# Shaping a nanobody against a response regulator receiver protein

The target is a response regulator receiver protein from the TACK group of archaea; the sequence shown may be a single domain of it. Its site is a largely hydrophobic helical surface flanked by polar residues.

Target sequence: MRTTLAVILVVDDNTDLLGLNTFMLKNLDYDVITATNGEEAVAAYKTARPDIVIMDIKMPKMDGFDAFFKIKKMNQSAKIILISAYAIDEKKLLNAQSMGLLNVINKPYEFDDIEKLIKEHVGD

Starting nanobody: EVQLVESGGGLVQAGESLRLSCAASGSLEIYSLYGWYRQPPGKQREGVAAITRSGSAAYAESVKGRFAISKANAKNTVYLQMNSLRPEDTAVYYCKVEDRSGDYWGQGTQVTVSS

A model of the two together, with the target as the first chain:
């Protein structure tokens, strides 16, 4: 039984979608931290140490793979799920999987897909 | 500074419908998320529905299938269609819009559903 709310870091440069996912996660009684690019995500992880990260791969400046690897260097046990568009760099994916990437969600996705993965890896 | 004014609340019987309107004092197109929240008597405010600029919507589980959020940019208005109302839907309903600068709230409209 958890005595405090789980903290979810949601990373997406699409601020509309970021807002909608935040709305849904808060209604499920999670604490939500947001970032709009990979650099912000790495900084937020360092400061807040969220219980799980849900992160889009394609973002300006630092993409989600780069951020994934930086976060894993900080905490090898970091729980990270990536969100992928149609095409994905298979070499980077294999490297991330070897470092403990939890899952990849392909666009288009339903919020239920995110909820299920959070419950599976963070607990209820 | 945008001003939001909710209307359309009132007293209705269980099973009836209401349509809430949230009129904005300026263009709605500049915000990233548009939402309805409610505060039931003696409870914390909770999210009801949200819609993005592009029209994607999400709903609290308790209202899914009964409520529909929409917006009309030409009228600078956000709507909440509430069908099959239940006594537990009784609350003050608030409109909210957001952008990178923050959240902007209306003053609320009372909805009371009697059995």
């Amino acid at each position: 039984m958890r005595t405090t709310l789980a903290v979810i870091l949601v990373v997406d440069d699409n601020t509309d979608l970021l807002g909608l996912n935040t709305f849904m996660l808060k209604n499920l009684d999670y604490d939500v931290i947001t970032a709009t690019n990979g650099e912000e995500a790495v900084a937020a992880y360092k400061t807040a140490r969220p219980d799980i990260v849900i992160m889009d791969i394609k973002m300006p400046k630092m993409d989600g793979f780069d951020a994934f690897f930086k976060i894993k260097k900080m905490n090898q046990s970091a729980k990270i799920i990536l969100i992928s568009a149609y095409a994905i760099d298979e070499k980077k994916l294999l490297n991330a999987q070897s470092m403990g990437l939890l899952n990849v969600i392909n666009k288009p996705y339903e919020f239920d897909d995110i909820e299920k993965l959070i419950k599976e890896h963070v607990g209820d | 500074e945008v001003q939001l004014v909710e209307s359309g609340g009132g007293l209705v019987q269980a099973g009836e419908s209401l349509r809430l309107s949230c009129a904005a004092s300026g263009s709605l197109e500049i915000y990233s998320l548009y939402g309805w929240y409610r505060q039931p008597p003696g409870k914390q405010r909770e999210g009801v529905a949200a819609i993005t600029r592009s029209g994607s919507a999400a709903y609290a589980e308790s209202v899914k299938g009964r409520f529909a959020i929409s917006k009309a940019n030409a009228k600078n208005t956000v709507y909440l269609q509430m069908n099959s109302l239940r006594p537990e839907d009784t609350a003050v309903y608030y409109c909210k819009v957001e952008d990178r600068s923050g959240d902007y709230w209306g003053q609320g409209t009372q909805v009371t559903v009697s059995s």

All structures here, and all verdicts on whether an edit strengthens, weakens or maintains binding, come from computation rather than measurement. Numbering runs sequentially along each chain, not by an antibody scheme. Target residues are marked as such; all others are the binder's.

At the start, L33 in CDR1 rests on target G19. Framework Y37 and CDR2's A50 meet target F23, and the backbone of framework G47 hydrogen-bonds to target N27. Also in CDR2, T52 lies against target D16 and L20, and A58 against target L20 and M24. Each round edits the parent, the best design so far.

## The CDR1 and CDR3 loops

S32, in CDR1, only grazes target D16. Would S32→N be a step backward for this binder? No, the prediction is more like standing still. The longer asparagine packs against target T15 and D16, but this contact seems to add little, and the parent stays.

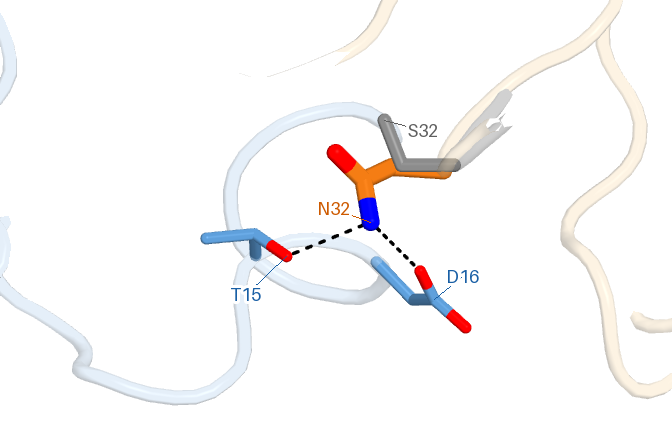
S32→N near target T15 and D16, with the old side chain gray, the new one orange and target residues blue. Throughout, dashed lines are the polar contacts of just the one model drawn; some don't hold up in repeat predictions, and the text doesn't count them.

Is predicted binding diminished when S32→K replaces that same light touch? No, it is essentially undiminished. Lysine could in principle pair with target D16, yet it finds no lasting contact. Position 32 appears tolerant, and serine remains.

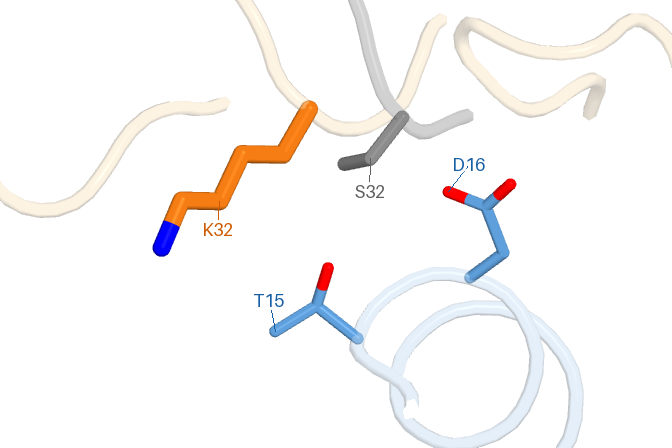
S32→K near target T15 and D16.

D103, in CDR3, has no stable contact with the target. True or false: with D103→E, predicted binding falls below the parent's. True, it falls. Glutamate makes no stable contact either, and although A58 now reaches target F23, the contacts do not explain the loss. The edit is dropped.

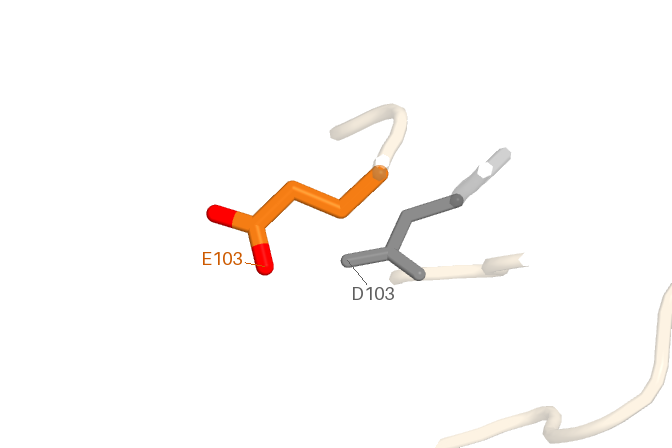
D103→E, with no target residue close enough to draw.

## CDR2 and CDR1 against the helical face

T52 sits on target D16 and L20, while S56 skims L20. Would T52→N/S56→T be a step backward? No, the model rates it about level. N52 keeps both contacts and hydrogen-bonds to the backbone of target D16, and T56 settles against target L20. More contact brings no clear gain, so the parent stands.

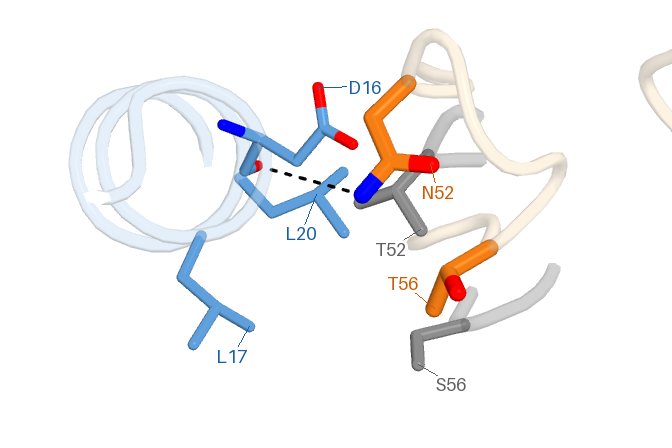
T52→N/S56→T beside target D16, L17 and L20.

A50 touches target F23, and A58 touches target L20 and M24. Is predicted binding diminished in the A50→L/A58→G variant? Yes, greatly. No reliable bound arrangement emerges, and the pair is discarded. Leucine may crowd target F23, or glycine may remove useful packing; the two effects cannot be separated.

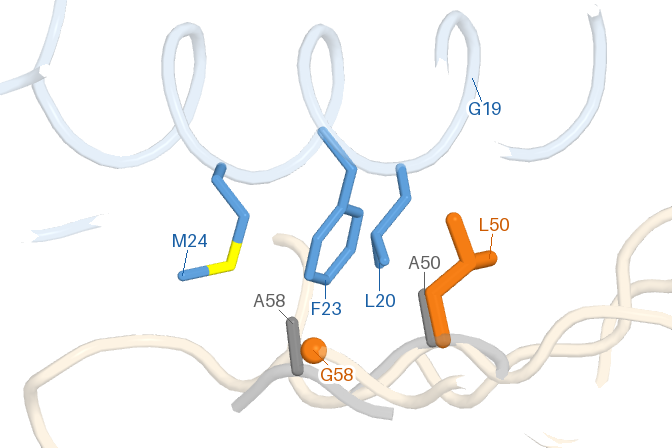
A50→L/A58→G with target G19, L20, F23 and M24.

True or false: with A58→F alone, replacing the methyl group against target L20 and M24, the binder is expected to bind less well. True, far less well. The model cannot place the variant with confidence. An aromatic ring suits such nonpolar neighbors chemically but probably lacks room, so alanine stays.

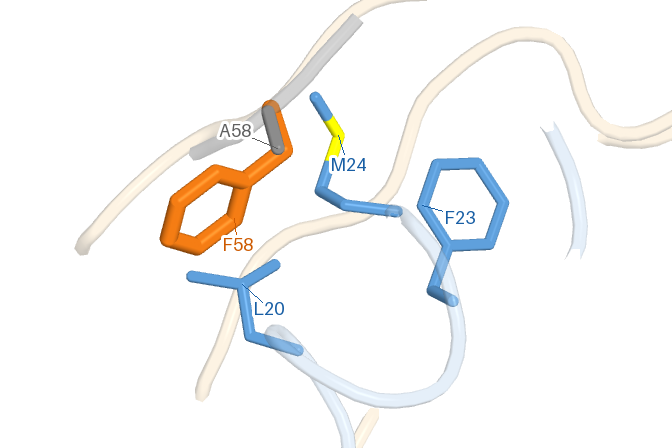
A58→F laid onto the parent's pose, with target L20, F23 and M24.

Y59, in CDR2, brushes target M24, and T52 meets target D16 and L20. Would T52→W/Y59→A be a step backward? Yes, predicted binding worsens sharply. With no trustworthy pose, the pair is dropped. Tryptophan may be too bulky so near the helix, though losing the tyrosine could also matter.

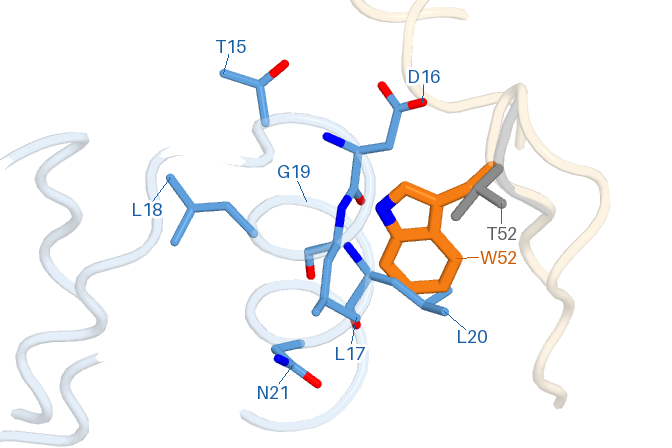
T52→W laid onto the parent's pose, with target residues T15 through N21.

L33 lies on target G19. Is modelled binding diminished in the L33→N variant? Yes, severely, and no dependable complex is found. Glycine leaves an open patch on the helix that leucine can cover, and a shorter, polar amide probably covers it poorly. Leucine is retained.

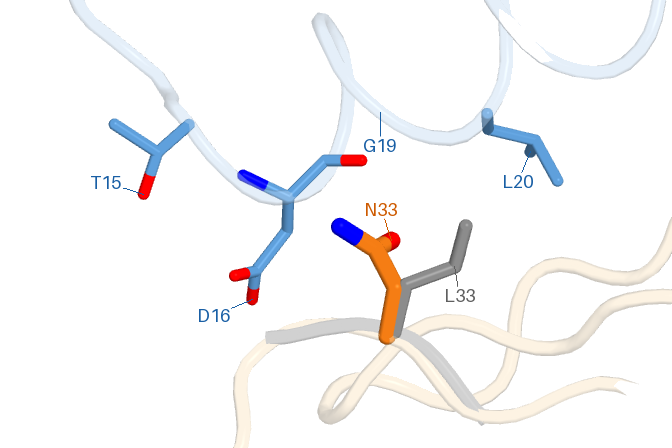
L33→N laid onto the parent's pose, with target T15, D16, G19 and L20.

## CDR2 around target D16 and L20

True or false: with T52→A, trimming the side chain against target D16 and L20, predicted binding drops below the parent's. False; it improves. Alanine keeps both contacts, and the backbone of S54 gains a hydrogen bond to target D16. The smaller residue plausibly lets the loop settle closer. This variant becomes the parent.

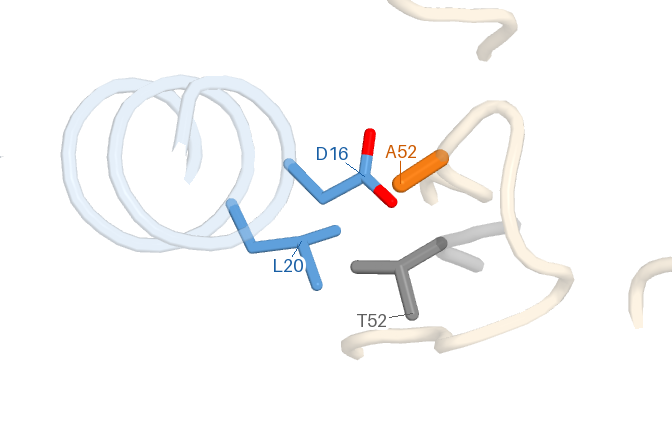
T52→A against target D16 and L20.

S56 makes only glancing contact with target L20. Would S56→G be a step backward? No, computed binding hardly moves. Glycine grazes the same residue, suggesting that the serine side chain contributes little. The parent is unchanged.

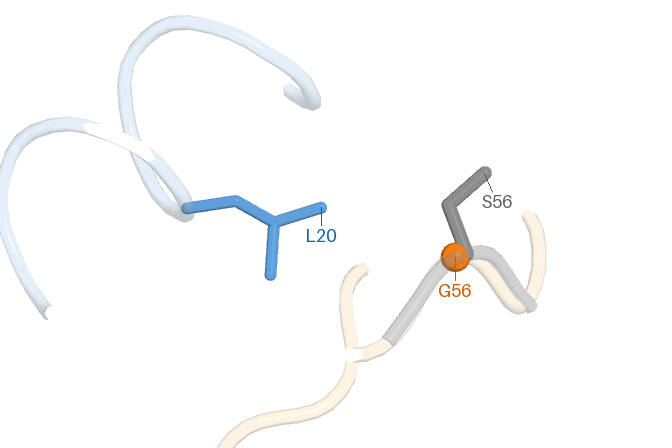
S56→G beside target L20.

Its neighbor A57 also just skims target L20. Is predicted binding diminished in the A57→M variant? Yes, it is. Methionine gets no better hold on that leucine, while A58 picks up target F23. These contacts give no clear cause, and the edit is set aside.

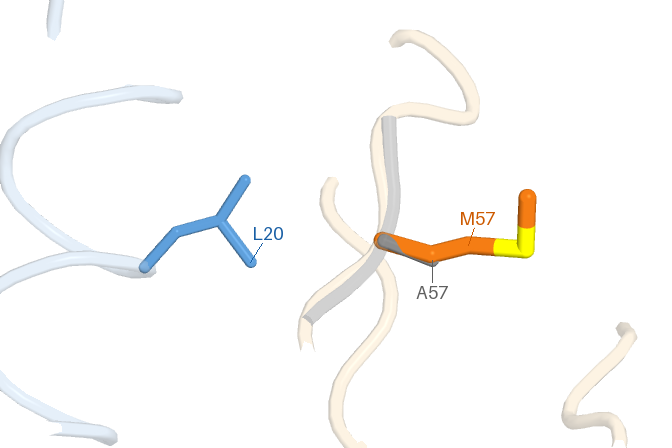
A57→M beside target L20.

A52 now rests on target D16 and L20. True or false: with A52→N, the binder is predicted to bind less well than the parent. True. Asparagine touches both residues, but S54 loses its backbone and side-chain hydrogen bonds to target D16, and A58 trades target L20 for F23. The extra bulk probably displaces the loop, so A52 stays. Asparagine's earlier tie, alongside T56, was against the threonine parent.

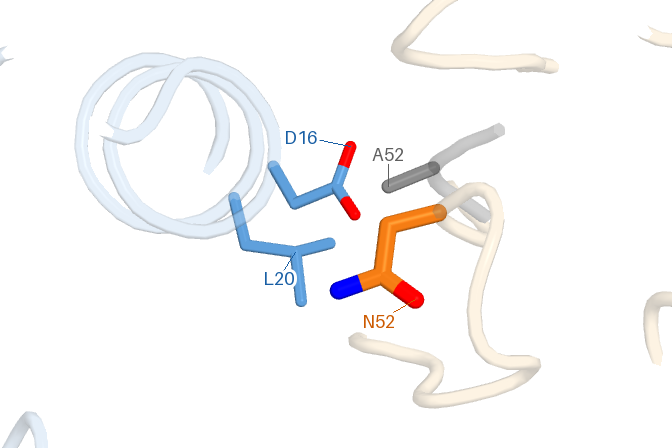
A52→N against target D16 and L20.

A50 contacts target F23, while S54 hydrogen-bonds to target D16 through both backbone and side chain. Would A50→S/S54→K be a step backward? Yes, modelled binding worsens. S50 still meets the ring; K54 keeps the backbone bond and leans on target D16 without forming a salt bridge. A hydroxyl may suit the nonpolar ring poorly, or lysine may burden the loop. Neither edit is kept.

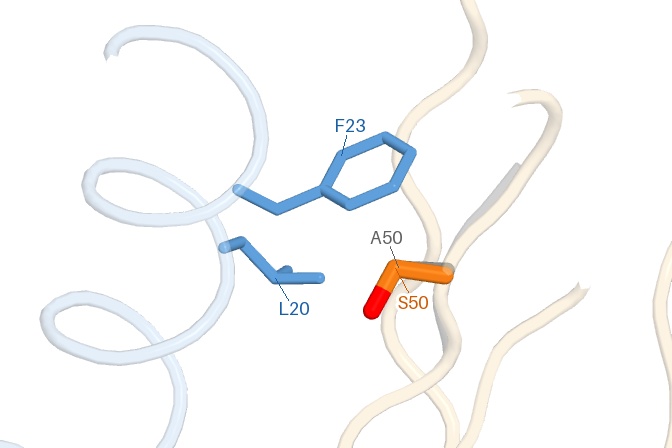
A50→S with target L20 and F23.

A52 packs against target D16 and L20, and Y59 grazes target M24. Is predicted binding diminished in the A52→K/Y59→F variant? Yes, drastically. No credible pose results, and the parent stands. Lysine may simply not fit, despite the nearby negative charge. However, both bulky replacements at 52 come with an edit at 59, so the blame is uncertain.

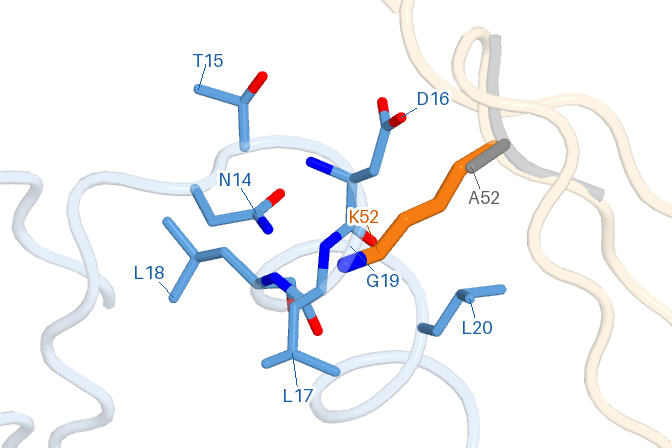
A52→K laid onto the parent's pose, with target residues N14 through L20.

## The CDR2 turn and CDR3

R53 lightly touches target D16, the residue to which S54 hydrogen-bonds. True or false: with R53→K/S54→G, the binder is expected to bind less well than the parent. False; predicted binding improves. K53 remains a marginal contact, and G54 keeps the backbone bond while giving up the hydroxyl's. Glycine may ease the turn, but neither edit is tested alone. The pair is carried forward as the new parent.

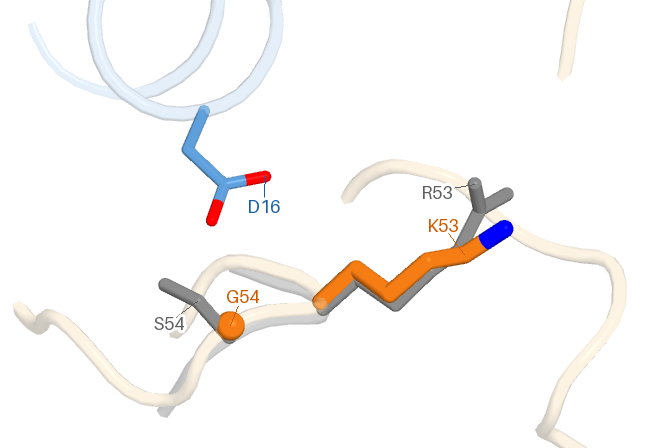
R53→K/S54→G beside target D16.

D99, in CDR3, holds no persistent contact with the target. Would D99→T be a step backward? Yes, computed binding worsens. Threonine makes none either, though L33 gains contact with target L20. The interface offers no explanation; perhaps the aspartate supports the loop's shape. D99 is kept.

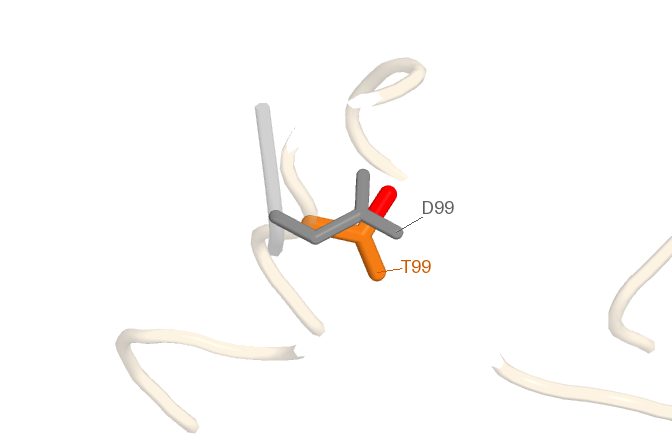
D99→T, with no target residue close enough to draw.

In CDR2, G55 grazes target D16 and A57 grazes target L20. Is predicted binding diminished in the G55→D/A57→T variant? No, it is about the same. Both new residues stay at the fringe, which may be why an added negative charge near target D16 is tolerated. The parent stays.

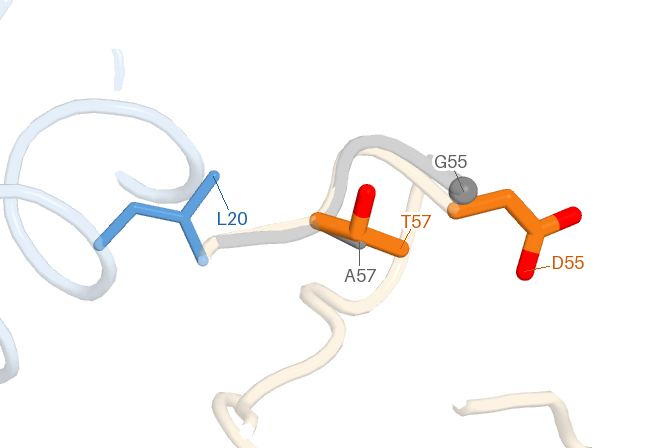
G55→D/A57→T with target L20.

## What the target wants

The best design carries T52→A/R53→K/S54→G. Its modelled interface is confident, and its predicted binding is far better than the starting nanobody's.

Final sequence: EVQLVESGGGLVQAGESLRLSCAASGSLEIYSLYGWYRQPPGKQREGVAAIAKGGSAAYAESVKGRFAISKANAKNTVYLQMNSLRPEDTAVYYCKVEDRSGDYWGQGTQVTVSS

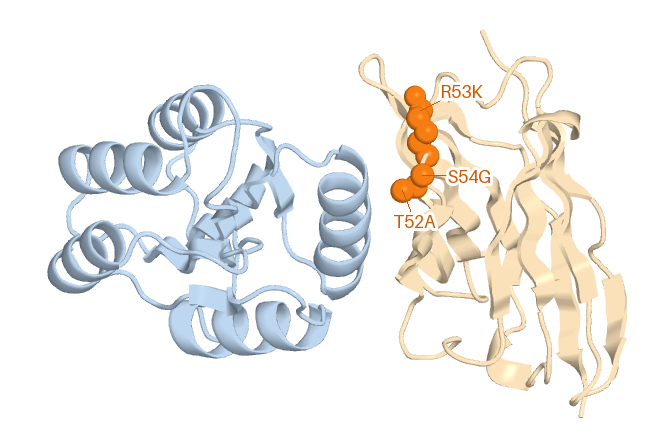
The whole final complex, with the target pale blue, the binder pale orange and side chains that differ from the start as orange spheres.

The predictions favor a close fit built largely from small side chains: alanine at 50 against target F23, at 52 against target D16 and L20, and at 58 against target L20 and M24. Larger hydrophobic groups belong where there is room, with L33 over target G19 and Y37 against target F23. Polar anchoring comes from the backbone, through G47 to target N27 and G54 to target D16, with the glycine at 54 favored in company with K53.

Positions 32 and 56 tolerate the edits tried without clear benefit, as does the pair of D55 and T57. The predictions argue against bulk at 52 or 58, a polar residue at 33 and methionine at 57. They also favor keeping D99 and D103, although neither steadily touches the target. On this surface, preserving the fit appears to matter more than adding contacts.